# Side-chain changes in a nanobody modelled against a helix-turn-helix domain protein

The starting design is a nanobody (VHH) whose three CDR loops sit against a helix-turn-helix domain protein. Nothing here was measured experimentally: all structures and effects on binding are computed predictions.

Target sequence: MINVAKLKATIIESGKTQVSLAKEMGMSKNTFNSKVNGRIGFSLDEVVALCEKLNICDSKSKCEIFLSQVSQKWEGVKSEVII

Starting nanobody sequence: QVQLQESGGGLVQAGGSLRLSCATSTHLSNIIMVAWFRQAPGKEREFVAVLVPLFGYTDYANSVKNRFTISRDNAKNTVYLQMNSLKPEDTAVYYCAASLILGNYKRPSDYDNWGQGTQVTVSS

Residues are numbered sequentially along each chain, without an antibody numbering scheme. In CDR1, Ile32 rests on the target's Leu44. CDR2 covers a largely hydrophobic helical surface, with Leu54 against Leu44 and Val48, Phe55 against Val47, Lys62, Phe66 and Leu67, Tyr57 against Cys63 and Leu67, and Val52 beside Leu67.

In CDR3, Ile101 lies along the target loop from Gly41 to Ser43. Leu102 touches the target's Val47 and Phe66 and forms a main-chain hydrogen bond with Phe42, while Tyr105 meets Leu67 and hydrogen-bonds to Gln69. All mutations are in the nanobody, and each variant is made from the running best and compared with it.

## 1. L54Y and F55D

Together, L54Y and F55D are computed to be strongly unfavorable. The variant cannot be placed reliably on the target. Aspartate would bring a charge to the greasy patch that Phe55 covered, and tyrosine would add bulk beside the target's Leu44 and Val48, but their effects cannot be separated.

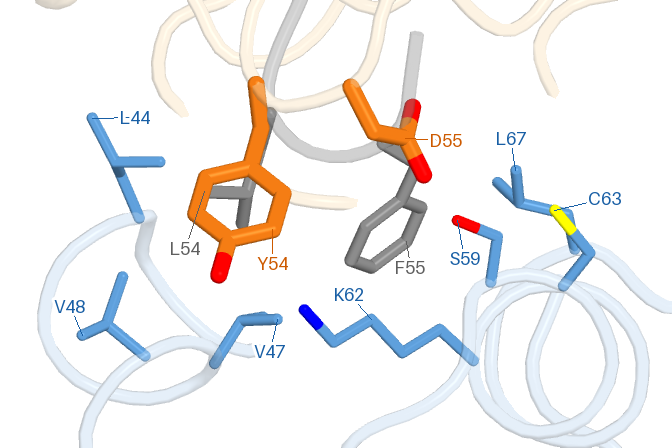
L54Y and F55D laid onto the earlier pose near target Leu44, Val47, Val48 and Leu67, with old side chains gray, new ones orange and target residues blue. The close-ups each come from a single predicted structure, whose polar contacts are dashed; the text goes by what most predictions agree on, which may be fewer bonds.

## 2. L54M

Alone, L54M is computed to be unfavorable. Leu54 lay against the target's Leu44 and Val48, whereas the methionine variant has no dependable pose. Both side chains are hydrophobic, so leucine's compact, branched shape may matter.

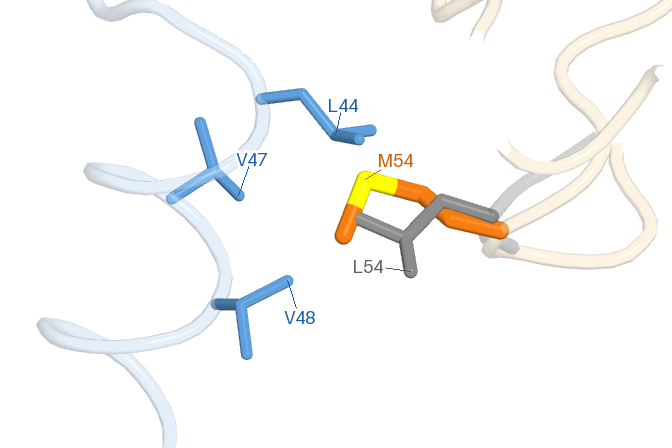
L54M with target Leu44, Val47 and Val48.

## 3. I32F

The CDR1 mutation I32F is computed to be favorable and becomes the running best. Isoleucine reached only the target's Leu44, while phenylalanine also reaches Ser43 and Val47, plausibly burying more surface. The nanobody's Leu102 exchanges its contact with Val47 for one with Ile2.

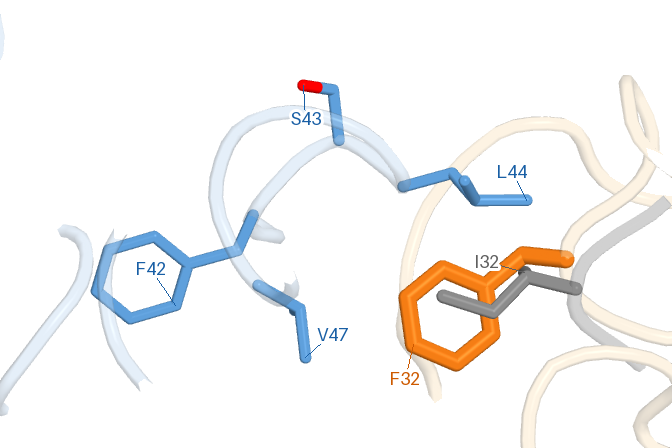
I32F with target Phe42, Ser43, Leu44 and Val47.

## 4. L100S

For L100S, in CDR3, the computed effect is unfavorable. Leu100 only grazed the target's Ser43 and Leu44, yet serine leaves the pose uncertain. Such slight contacts explain little; leucine may instead support the shape of its own loop.

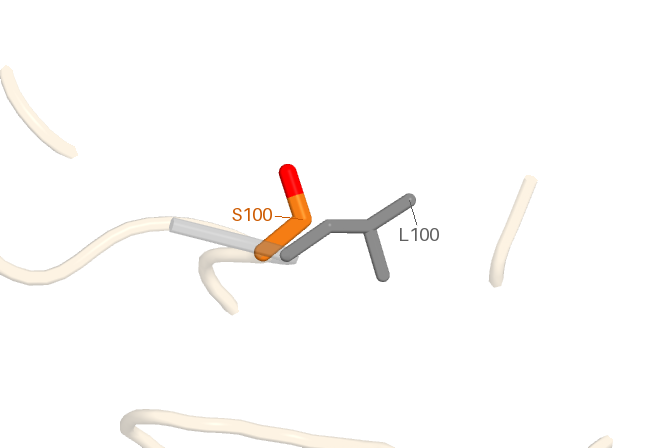
L100S, with no target residue close enough to draw.

## 5. Y105D

Y105D is computed to be highly unfavorable. Tyr105 lay against the target's Gln69 and hydrogen-bonded to it, and with aspartate no convincing pose emerges. A short, charged side chain probably cannot replace the ring's reach and surface.

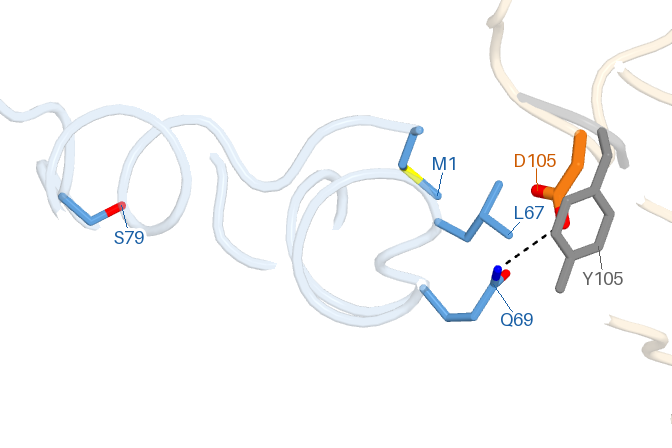
Y105D with target Met1, Leu67, Gln69 and Ser79.

## 6. Y57F and K106R

The pair Y57F and K106R is computed to be favorable, and both are carried forward. Phe57 keeps tyrosine's contacts with the target's Cys63 and Leu67, and Arg106, like lysine, only brushes Gln69. The nanobody's Tyr105 picks up a contact with Leu67, which may help, but neither mutation can be credited alone.

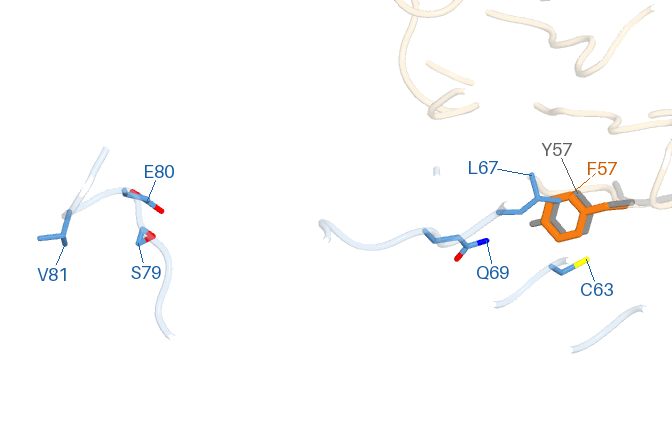
Y57F with nearby target residues, including Cys63, Leu67 and Gln69.

## 7. G103R

Introducing G103R is computed to be unfavorable. Gly103 formed a main-chain hydrogen bond with the target's Met1, whereas arginine merely skims Met1 and Gly41. A long, charged side chain may be hard to accommodate where the two backbones meet.

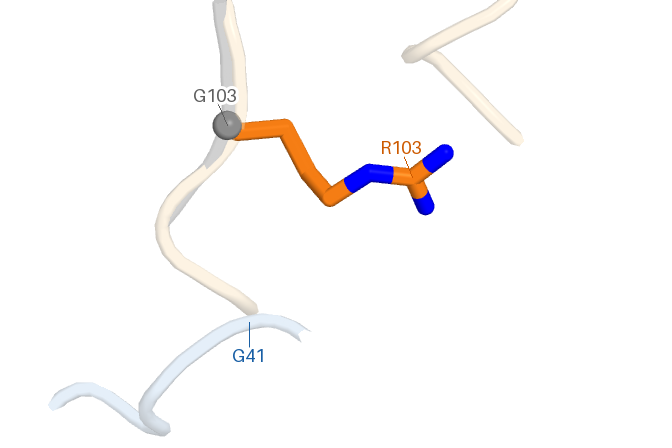
G103R with target Gly41.

## 8. F57Y and G103A

Combining F57Y with G103A is computed to be about neutral, so the running best stands. Either ring at position 57 touches the target's Cys63 and Leu67. Alanine gives up the hydrogen bond to Met1 and retains only a light touch. Unless the mutations offset each other, that bond is dispensable, and arginine's cost more likely came from size or charge.

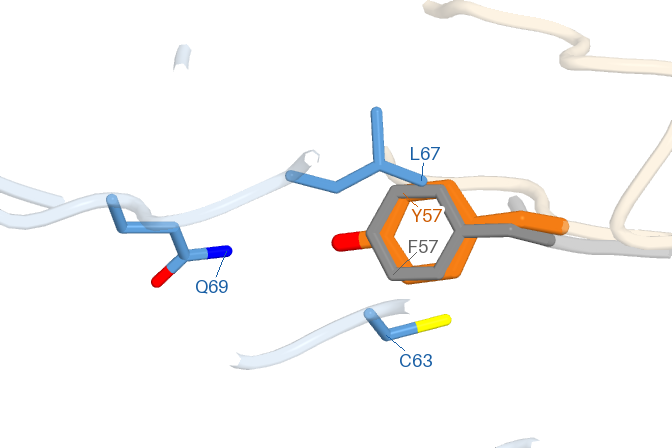
F57Y with target Cys63, Leu67 and Gln69.

## 9. D59E

D59E makes essentially no computed difference and is not kept. Neither acid at this CDR2 position maintains contact with the target, consistent with an extra methylene mattering little.

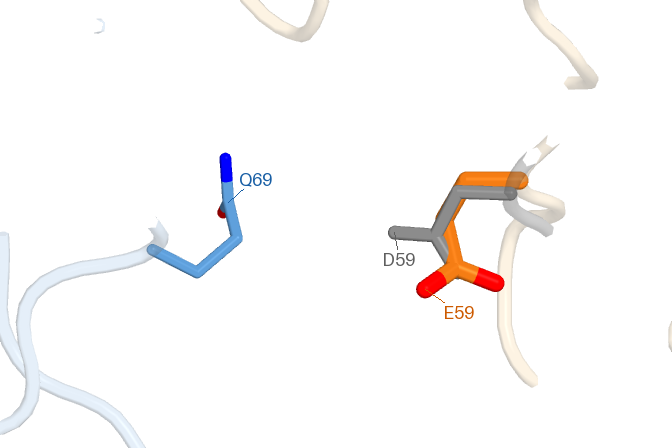
D59E with target Gln69.

## 10. L54Y and L102I

When L54Y accompanies L102I, the result is computed to be unfavorable. Tyr54 still meets the target's Leu44 and Val48. Ile102 preserves leucine's contacts with Ile2, Phe42 and Phe66, keeps the main-chain bond and adds Gly41, while the nanobody's Phe32 loses Ser43. These small changes do not identify a cause, though they show that Tyr54 can be accommodated in a bound model.

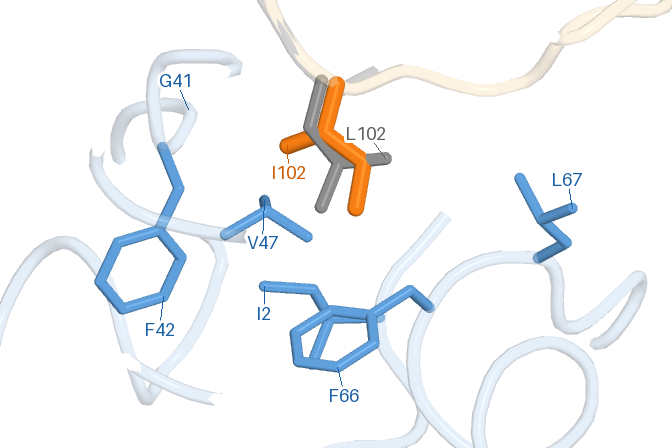
L102I with nearby target residues, including Ile2, Gly41, Phe42 and Phe66.

## 11. F32L

At position 32, F32L is computed to be favorable, giving a new running best. Leucine keeps only the target's Leu44, relinquishing Ser43 and Val47. However, the nanobody's Leu54 and Leu102 now reach Val47 and Ile101 reaches Gly41, although Phe55 loses Cys63. Leucine may let its neighbors settle more closely than the ring did, while its branching may suit the site better than isoleucine's.

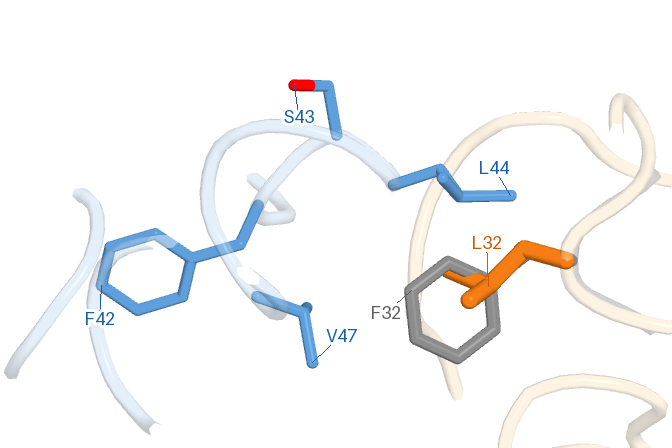
F32L with target Phe42, Ser43, Leu44 and Val47.

## 12. G103R

In the Leu32 background, G103R is computed to be strongly unfavorable. Glycine's main-chain bond to the target's Met1 again gives way to a glancing contact. This agrees with a need for a small residue, though the contacts do not explain the larger penalty.

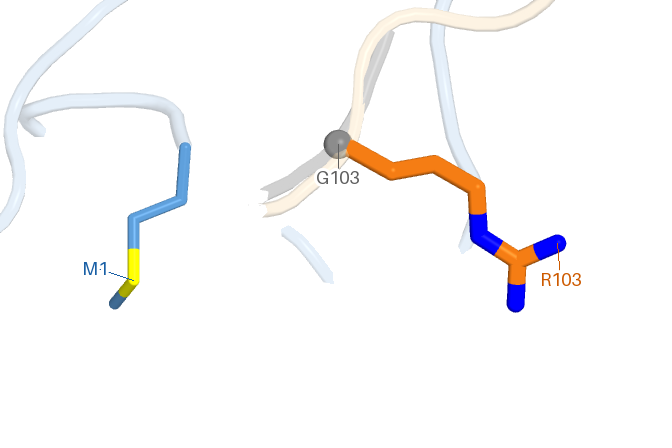
G103R with target Met1.

## 13. I31L and L32G

A large unfavorable effect is computed for I31L with L32G. Position 31 grazes the target's Leu44 with either side chain, but Gly32 loses most of leucine's contact with it, and the nanobody shifts. Ile101 leaves the target's Gly41 and Ser43, and Leu102 loses its bond to Phe42.

New contacts, from Phe55 to the target's Cys63 and from Leu102 to Leu44 and Leu67, evidently do not compensate. Removing the side chain at position 32 is a plausible cause, but is not isolated.

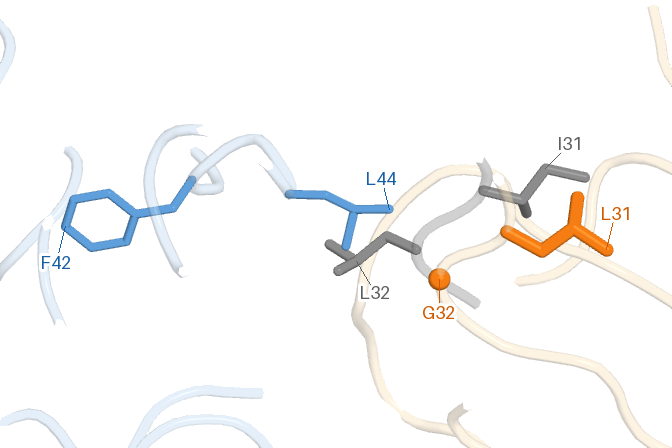
L32G and I31L with target Phe42 and Leu44.

## 14. D59E

Applied to the Leu32 design, D59E is computed to be roughly neutral and is set aside. As before, neither side chain holds a lasting contact with the target.

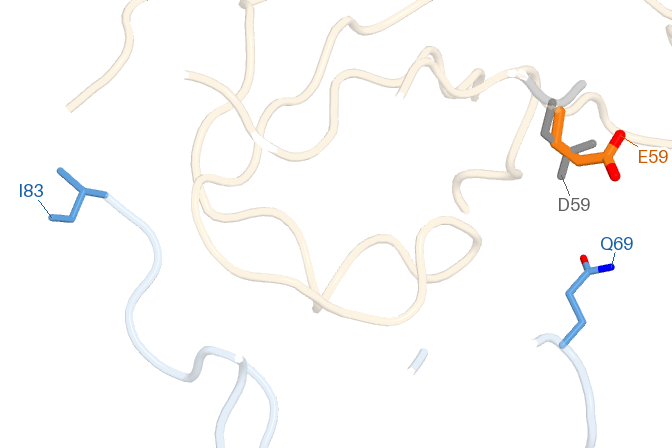
D59E with target Gln69 and Ile83.

## 15. I31L and F55H

Pairing I31L with F55H is computed to be very unfavorable. No trustworthy pose remains. Ile31 only brushed the target's Leu44, whereas Phe55 spanned Val47, Lys62, Phe66 and Leu67, a surface that polar histidine would probably suit less well. Yet I31L occurs in both this variant and variant 13, so it may share the blame.

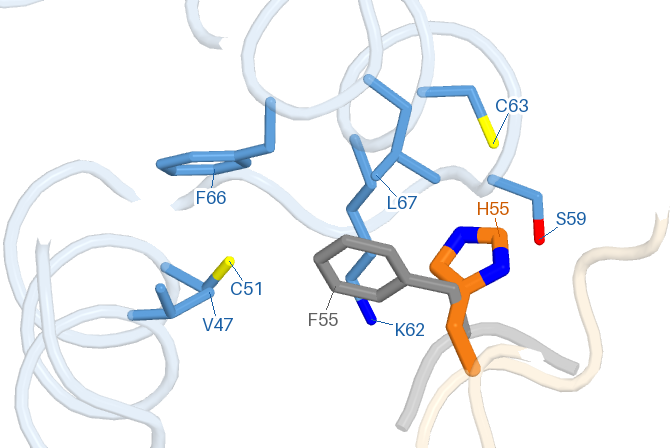
F55H laid onto the earlier pose near target residues including Val47, Lys62, Phe66 and Leu67.

## 16. Y105F

Removing a hydroxyl through Y105F is computed to be strongly unfavorable. Tyrosine lay against the target's Leu67 and Gln69; phenylalanine lies against Gln69 and Val70 in a shifted pose. The nanobody's Phe57 also gains Val70, and the Gly103 backbone hydrogen-bonds to Gln69.

Taken with Y105D, this suggests that both ring and hydroxyl matter. The hydroxyl's role is unclear, since Tyr105 shows no hydrogen bond to the target in the running best.

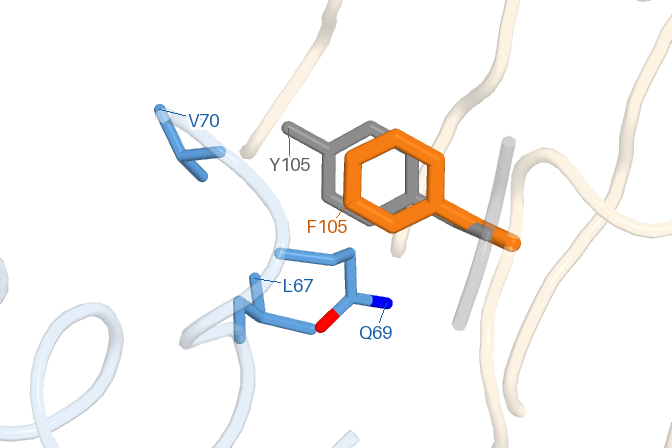
Y105F with target Leu67, Gln69 and Val70.

## 17. G56D

In CDR2, G56D is computed to be favorable and is retained. Neither glycine nor aspartate has a persistent target contact, although the nanobody's Asn104 now touches the target's Met1. The benefit may be indirect, through loop conformation or charge, but the contacts do not establish this.

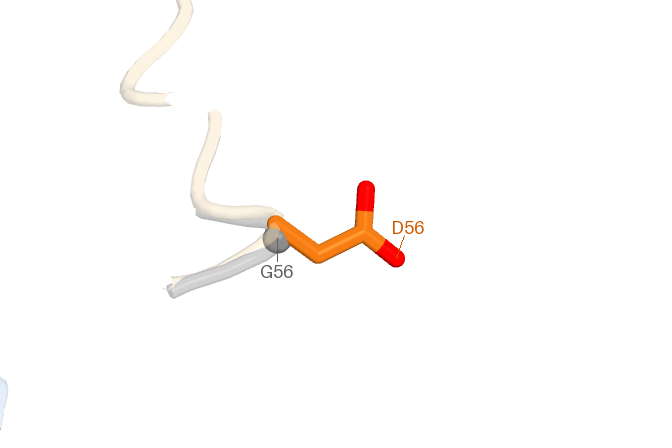
G56D, with no target residue close enough to draw.

## What the target favors

Variant 17 is the best design overall, carrying I32L, G56D, Y57F and K106R relative to the start. It is computed to be far more favorable than the starting nanobody, with a confidently predicted interface. In this model, Leu32 also touches the target's Ser43, and Arg106 lies against Gln69 and hydrogen-bonds to it.

Final nanobody sequence: QVQLQESGGGLVQAGGSLRLSCATSTHLSNILMVAWFRQAPGKEREFVAVLVPLFDFTDYANSVKNRFTISRDNAKNTVYLQMNSLKPEDTAVYYCAASLILGNYRRPSDYDNWGQGTQVTVSS

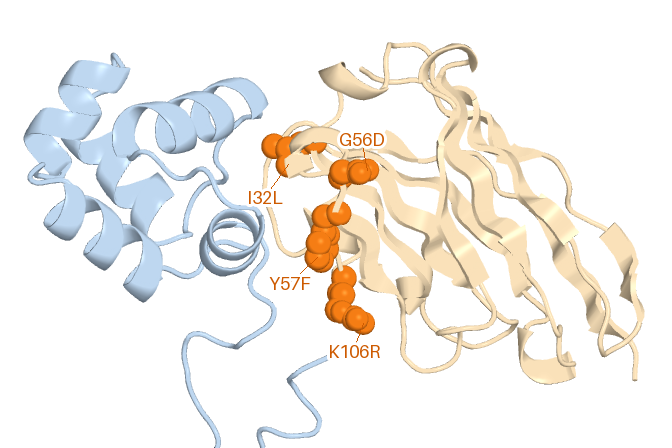
The final complex, with the target pale blue, the nanobody pale orange and side chains that differ from the start as orange spheres.

The predictions favor hydrophobic coverage of the target's Leu44, Val47, Val48, Phe66 and Leu67. The nanobody best supplies this with leucine at positions 32, 54 and 102 and phenylalanine at 55, although positions 55 and 102 were changed only alongside other mutations. Either aromatic ring appears acceptable at 57, over the target's Cys63 and Leu67.

In CDR3, the models favor Leu100, the main-chain pairing of Leu102 with the target's Phe42, a small residue at 103 beside Met1, and tyrosine at 105 beside Leu67 and Gln69. Away from direct contact, aspartate is preferred to glycine at 56, and either acid serves at 59.

The predictions argue against methionine at 54, serine at 100, arginine at 103, and aspartate or phenylalanine at 105. On the weaker evidence of paired mutations, they also discourage polar residues at 55, glycine at 32 and leucine at 31.